The target was a DUF6933 domain-containing protein from Opitutae, possibly one domain of a longer chain. The site was a largely helical surface bordered by strand and loop residues, and the binder was a nanobody, numbered here sequentially along its chain.

Target sequence: MLTLRPTKTLARRLGIELPVTPPLVTNRVADWCAHEFRAQRFKYLIFFNTATLYPFVTSARGVTDEHSLIAQFENAARLNLEGTLAASHYRRWIAPELGAVQWAAIPDRSIIGSMNDLVSMAKVYLERPGDSAITASRLIAEAPMGLLGMNSPDRAFLTLRGPVPGGA

Starting nanobody: QVQLVESGGGLVQPGGRLRLSCAASGFTFSKNALQWYRQSPGTERELVAAIFAVGGRTDYGDSVKGRFTISRDNAKTTVYLEMNSLKPEDTATYYCSAVNMFDSYWGRGTQVTVSS

Predicted structure:
Amino acid sequence: MLTLRPTKTLARRLGIELPVTPPLVTNRVADWCAHEFRAQRFKYLIFFNTATLYPFVTSARGVTDEHSLIAQFENAARLNLEGTLAASHYRRWIAPELGAVQWAAIPDRSIIGSMNDLVSMAKVYLERPGDSAITASRLIAEAPMGLLGMNSPDRAFLTLRGPVPGGA
Amino acid sequence: QVQLVESGGGLVQPGGRLRLSCAASGFTFSKNALQWYRQSPGTERELVAAIFAVGGRTDYGDSVKGRFTISRDNAKTTVYLEMNSLKPEDTATYYCSAVNMFDSYWGRGTQVTVSS
């Protein structure tokens, strides 16, 4: 099951109800926060892995409801992980979970603080001529993060494990 | 009220140096990424340098790497740009900027002219 954690502002805009009870998460590779922001004259989304802060920056164009948010997550995850060392994480632990989504709130203030850093970097990189959202995502993924003990999101994501298939 | 006020621009010969300052007020300085942008007439605004809140990480435009240095003083709420080995191509209006997840702030700019 995919867990998506939009900010209250994003959830309100999309008509998504966030439950008050924290969800049971069995697959941390499929647990992602989401926020909408502006850079230049365009709206963007950032999805980031709750455990590792691994980011997918993508266009917010056409994202108007929960179904289009999920579709945009799927597209951003595939495009950002394709051709990286984490491509197998998508196939093993993200793609199988896309058929069922649970909604949740962002769990604590330390993640909100880290989101501020991720979004600030995205805004800076998207202002550079020639930088794509994918390029911005990969540059952000390399940055040392205090919440990770100065490890980077890309390194942390590579070590993150999902459930063992066929687990007994 | 948010204010970003650039200073230290001027006329300088090729090979010279300048130090730009940007004094900030009206927001939590230490939680913002700070940047310098520049724009020449008829061109798009370009990133010159950035300094992030996280770990003091910096980034630079390709054309200024090794010549320019960005720094910040959180106690003085000021961001600096040290510009060395200046070239005529560096002639532009230089803008200070600050960003966080909610807001983006811009200064009014200071002119730098590099002329032989």

Every structure below was modelled, and every gain, loss or tie was a computational estimate rather than a measurement.

In the starting model, the nanobody's CDR2 lay against target Asp117, Met121, Val124 and Tyr125, with a salt bridge to target Arg128. CDR3 made backbone hydrogen bonds to target Asn116, Ser120 and Lys123, while its Met101 packed among target His35, Met115, Asn116 and Val119. This design served as the first lead.

The first variant, with threonine in place of Ser104 in CDR3, was disfavored by the calculation. Both side chains only grazed target Lys123, so the extra methyl group added no contact, and framework Leu47 lost its packing against target Val124.

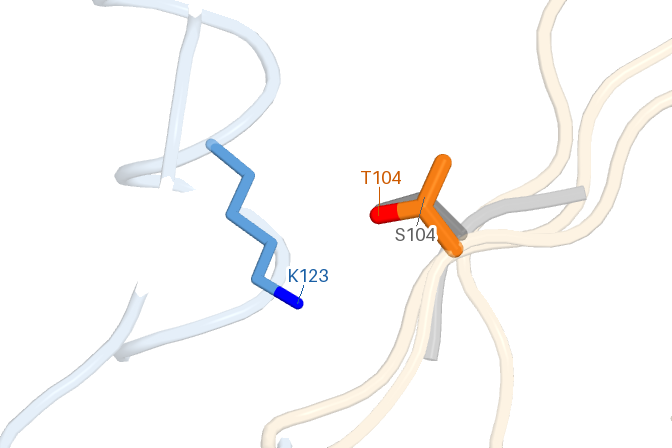
Threonine in place of Ser104 near target Lys123, with the old side chain gray, the new one orange and target residues blue. Here and below, any dashes link polar atoms that lie close in one sampled model; the text counts only contacts that most of the models share.

Arginine in place of Val54 in CDR2 was favored and became the current lead. Valine had packed against target Asp117; arginine kept that contact and also reached target Gly113. Elsewhere, the nanobody's Asp59 gained a hydrogen bond to target Tyr125. A polar, positively charged side chain plausibly suited the acidic neighbor better than a hydrocarbon did.

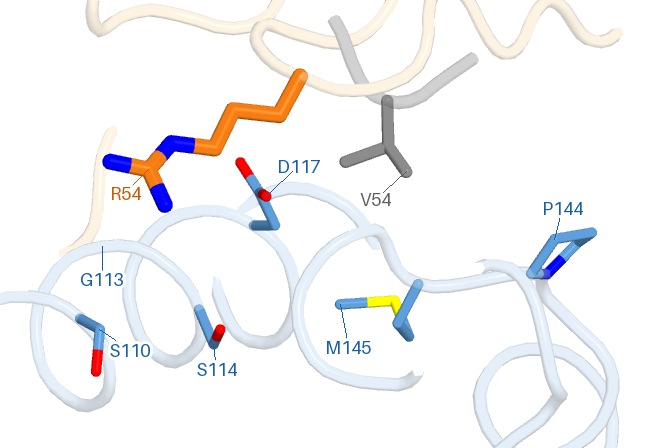
Arginine in place of Val54, with target Gly113, Ser114 and Asp117.

The calculation disfavored serine in place of Asn100 in CDR3. The backbone hydrogen bond to target Lys123 survived, but the nanobody's Ser104 lost a hydrogen bond that it made to the same lysine in the current lead. Asparagine may have helped indirectly, by shaping the loop.

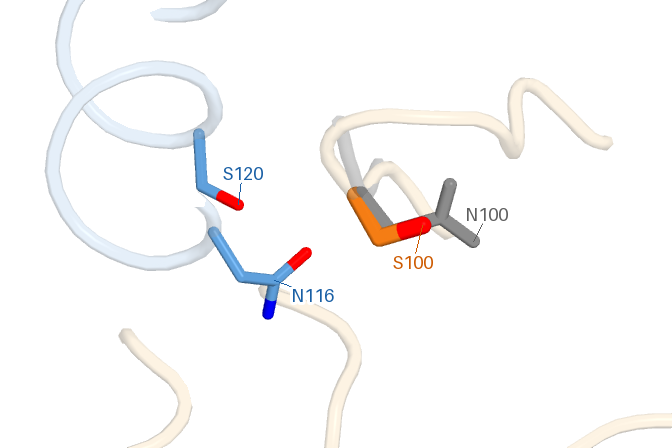
Serine in place of Asn100, with target Asn116 and Ser120.

Serine in place of Arg54 made little difference, and the lead kept arginine. Serine traded the packing against target Gly113 and Asp117 for a hydrogen bond to Asp117. This suggested that a small hydrogen-bond donor could serve here about as well as a positive charge.

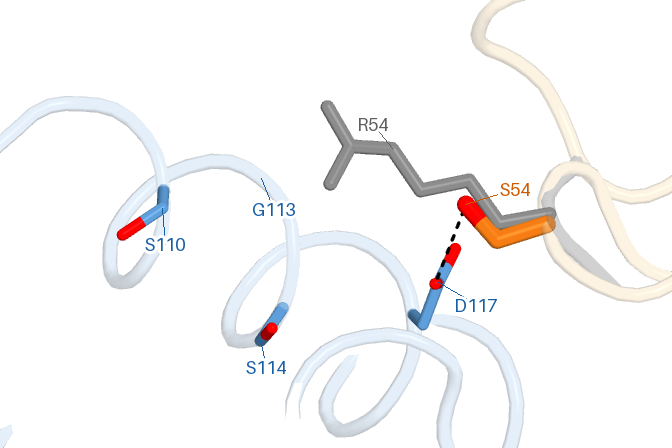
Serine in place of Arg54, with target Gly113, Ser114 and Asp117.

Tyrosine in place of Arg54 was strongly disfavored. It packed against target Asp117 without hydrogen bonding to it, and the contact with target Gly113 disappeared. Since both flexible arginine and small serine were accommodated, the rigid ring was probably a poor way to present a polar group to this aspartate.

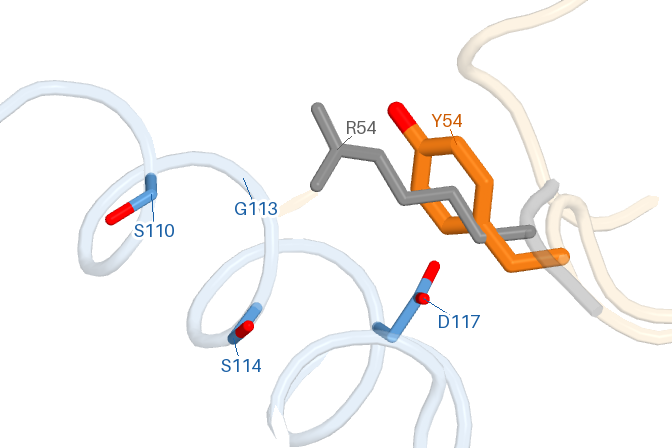
Tyrosine in place of Arg54, with target Gly113, Ser114 and Asp117.

A variant combining lysine in place of Arg54 with asparagine in place of Met101 was heavily disfavored, and the model could not place it reliably on the target. In the current lead, Met101 packed against target His35, Met115, Asn116 and Val119. A shorter, polar side chain would be expected to fill that partly hydrophobic patch poorly, but the effects of the two mutations could not be separated.

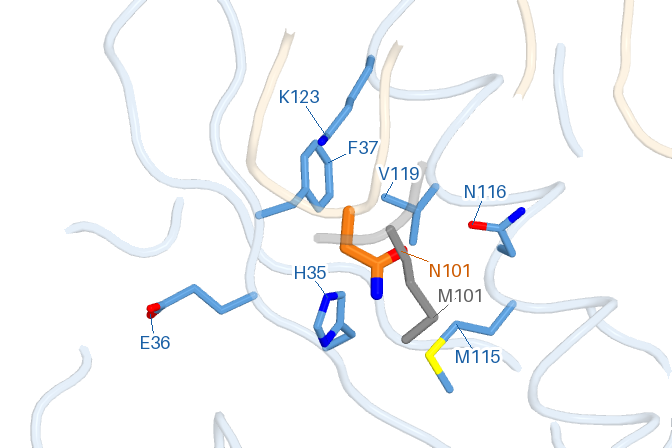
Asparagine in place of Met101, laid onto the earlier design's pose, with target His35, Met115, Asn116 and Val119.

Lysine in place of Arg57 in CDR2, together with tyrosine in place of Phe102 in CDR3, was disfavored. Like arginine, lysine hydrogen bonded to target Tyr125 and packed against target Ala143, and tyrosine rested on target His35 as phenylalanine had. The nanobody's Asp59 lost its hydrogen bond to target Tyr125, but the contacts did not reveal which mutation was responsible.

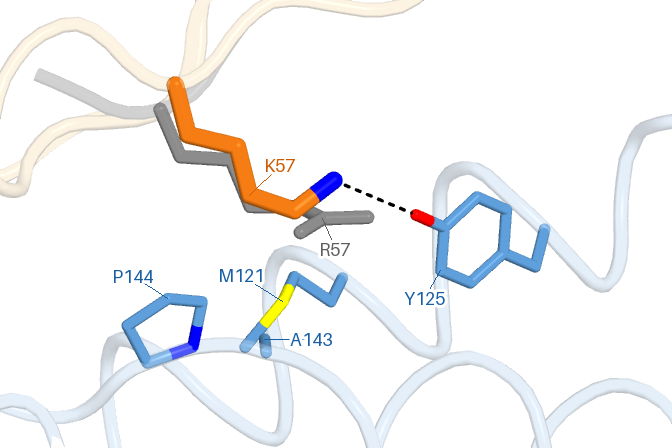
Lysine in place of Arg57, with target Met121, Tyr125 and Ala143.

The calculation favored valine in place of Gly55 in CDR2, and this variant took over as the current lead. Glycine had made no consistent contact, whereas valine packed against target Asp117 and Met121. Its compact hydrophobic side chain likely filled unused space beside the methionine.

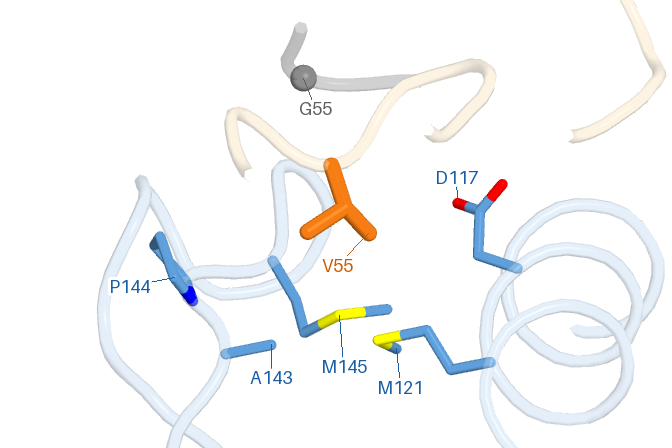
Valine in place of Gly55, with target Asp117, Met121 and Met145.

Asparagine in place of Ser104 was favored and carried forward. Where serine had only brushed target Lys123, asparagine packed against it and hydrogen bonded to it, also bonding to the backbone of target Arg38. The amide seemed to offer polar reach that serine and threonine lacked. The gain came despite the nanobody's Asp59 losing its packing against target Tyr125.

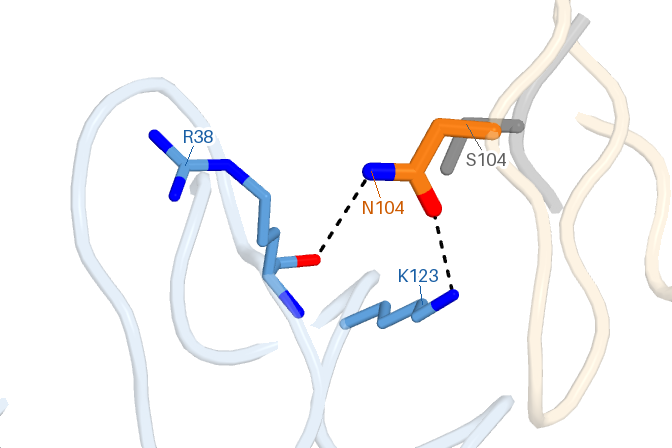
Asparagine in place of Ser104, with target Arg38 and Lys123.

Alanine in place of Lys31 in CDR1, paired with glutamate in place of Phe52 in CDR2, was strongly disfavored, and the nanobody adopted a different pose. Lys31 had made a backbone hydrogen bond to target Asn116, and Phe52 had packed against target Met121 and Val124. Now alanine skimmed target Glu82 and Gly83, while glutamate lay against target Thr84 and Leu85, bonding to the latter's backbone. Putting a charge on the original hydrophobic patch was a plausible cause, though neither mutation was tested alone.

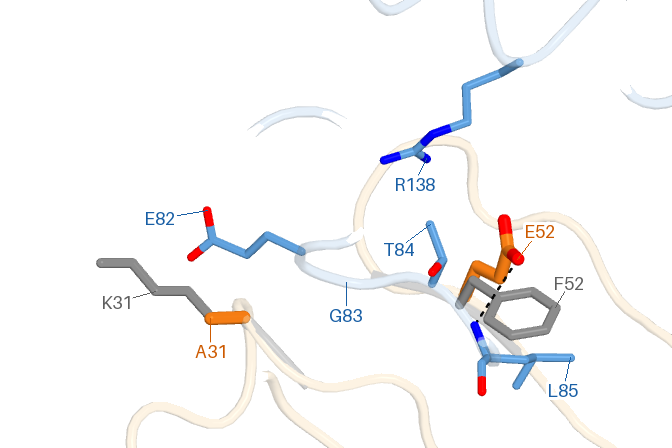
Glutamate in place of Phe52 and alanine in place of Lys31, with the old binder laid onto the new pose beside target Glu82, Gly83, Thr84 and Leu85.

Valine in place of Gln35 in CDR1, with tryptophan in place of Phe102, was favored, and both entered the current lead. Valine made less contact with target Val124 than glutamine had, and tryptophan maintained the packing against target His35. The nanobody's Asp59 again packed against target Tyr125, and its Val99 exchanged packing on target Ser120 for a backbone hydrogen bond. Hydrogen bonds from the Asp103 backbone to target Lys123 and from Asn104 to target Arg38 were lost. The larger ring may have covered the histidine better, but these mixed changes did not clearly explain the gain or assign it to either mutation.

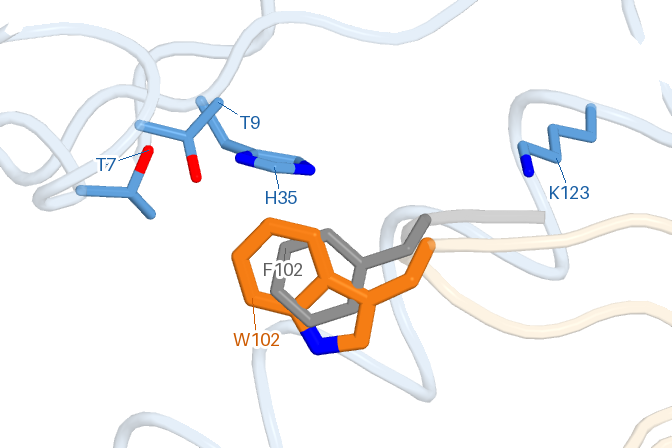
Tryptophan in place of Phe102, with target Thr9, His35 and Lys123.

Phenylalanine in place of Arg57 was disfavored. Arginine had hydrogen bonded to target Tyr125 and the backbone of target Leu139 while packing against target Ala143. Phenylalanine, which has no side-chain donor, made only glancing contact with Tyr125. The nanobody's Phe52 also lost contact with that tyrosine, and its Arg54 lost a bond to the backbone of target Gly113. Arginine's reach and hydrogen bonding both appeared useful here.

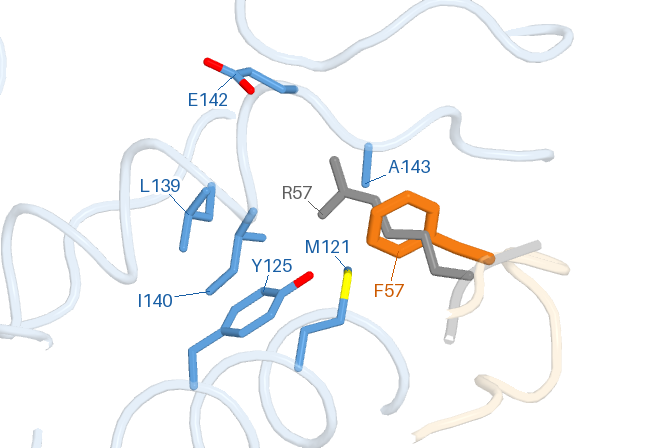
Phenylalanine in place of Arg57, with target Tyr125, Leu139 and Ala143.

The calculation was indifferent to tyrosine in place of Phe52, so phenylalanine stayed. Tyrosine kept the packing against target Ser120 and Met121 but not Val124 or Tyr125. Framework Tyr37 gained a hydrogen bond to target Glu127, and the CDR2 backbone gained bonds to target Asp117, while the nanobody's Lys31 and Arg54 gave up other contacts. The gains and losses apparently balanced.

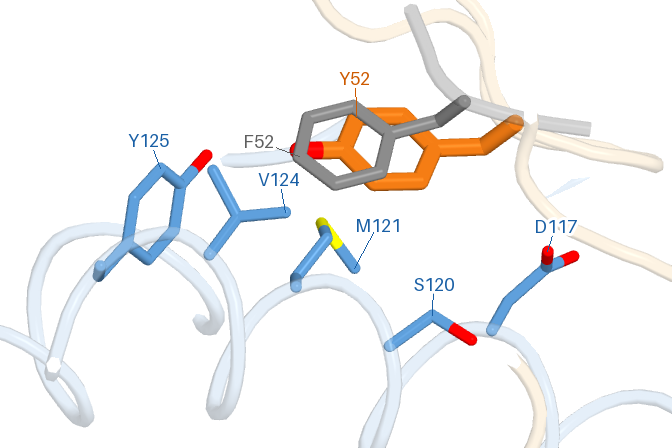
Tyrosine in place of Phe52, with target Ser120, Met121, Val124 and Tyr125.

Aspartate in place of Asn104 was neither favored nor disfavored, leaving the lead unchanged. The hydrogen bond to target Lys123 became a salt bridge. The cost of stripping water from a charged group may have offset the added attraction.

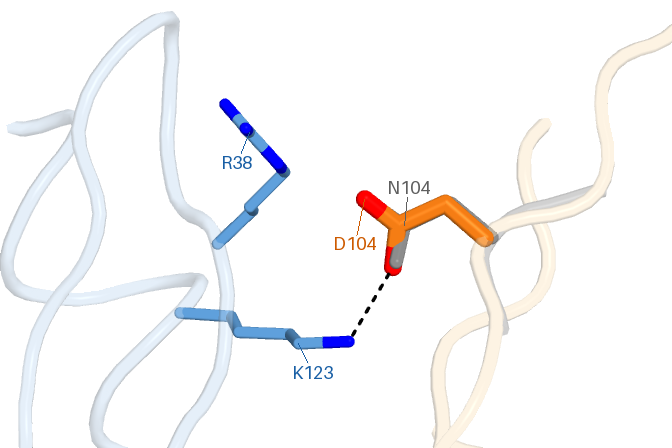
Aspartate in place of Asn104, with target Arg38 and Lys123.

Leucine in place of Asp59 in CDR2 came out about even and was not retained. Aspartate had packed against target Tyr125 and formed a salt bridge with target Arg128. Leucine packed against both, while the nanobody's Phe52 lost contact with target Ser120 and Tyr125. Nonpolar contact thus seemed able to stand in for the charge pair.

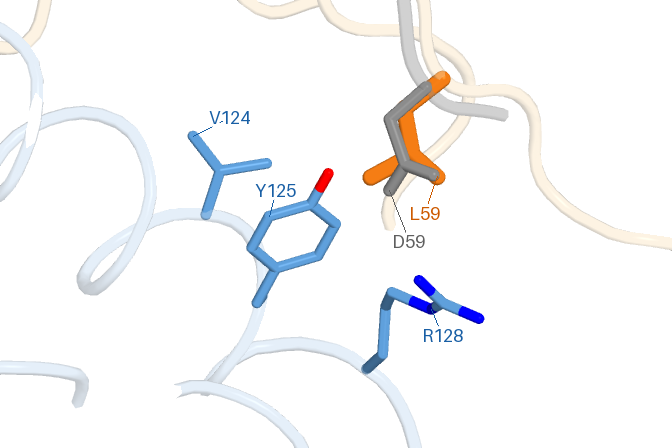
Leucine in place of Asp59, with target Val124, Tyr125 and Arg128.

The best design overall carried valine in place of Gln35, arginine in place of Val54, valine in place of Gly55, tryptophan in place of Phe102 and asparagine in place of Ser104. The calculation strongly favored it over the starting nanobody and modelled its interface with confidence.

Final nanobody: QVQLVESGGGLVQPGGRLRLSCAASGFTFSKNALVWYRQSPGTERELVAAIFARVGRTDYGDSVKGRFTISRDNAKTTVYLEMNSLKPEDTATYYCSAVNMWDNYWGRGTQVTVSS

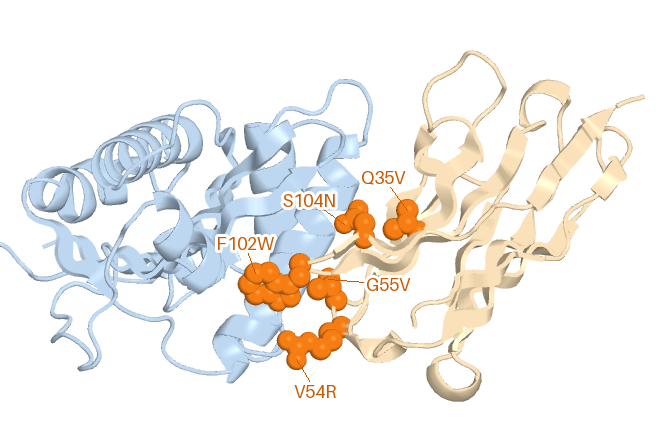
The whole final complex, with the target pale blue, the nanobody pale orange and side chains that differ from the start as orange spheres.

Taken together, the predictions favored a CDR2 that covered target Met121 and its neighbors with an aromatic ring at nanobody position 52 and valine at 55. Around that patch, they favored arginine or serine at 54 to meet target Asp117, and arginine at 57 to reach target Tyr125 and the Leu139 backbone. Position 59, facing target Arg128, accepted aspartate or leucine. In CDR3, they favored keeping Asn100 and placing asparagine or aspartate at 104 beside target Lys123. Met101 and an aromatic residue at 102 packed against target His35, with tryptophan's advantage seen only alongside the nanobody's Val35.

The predictions argued against tyrosine at 54, phenylalanine at 57, serine at 100 and threonine at 104. They also cautioned against polar or charged replacements of the kind tried at 101 (asparagine) and 52 (glutamate), although that evidence came only from paired mutations.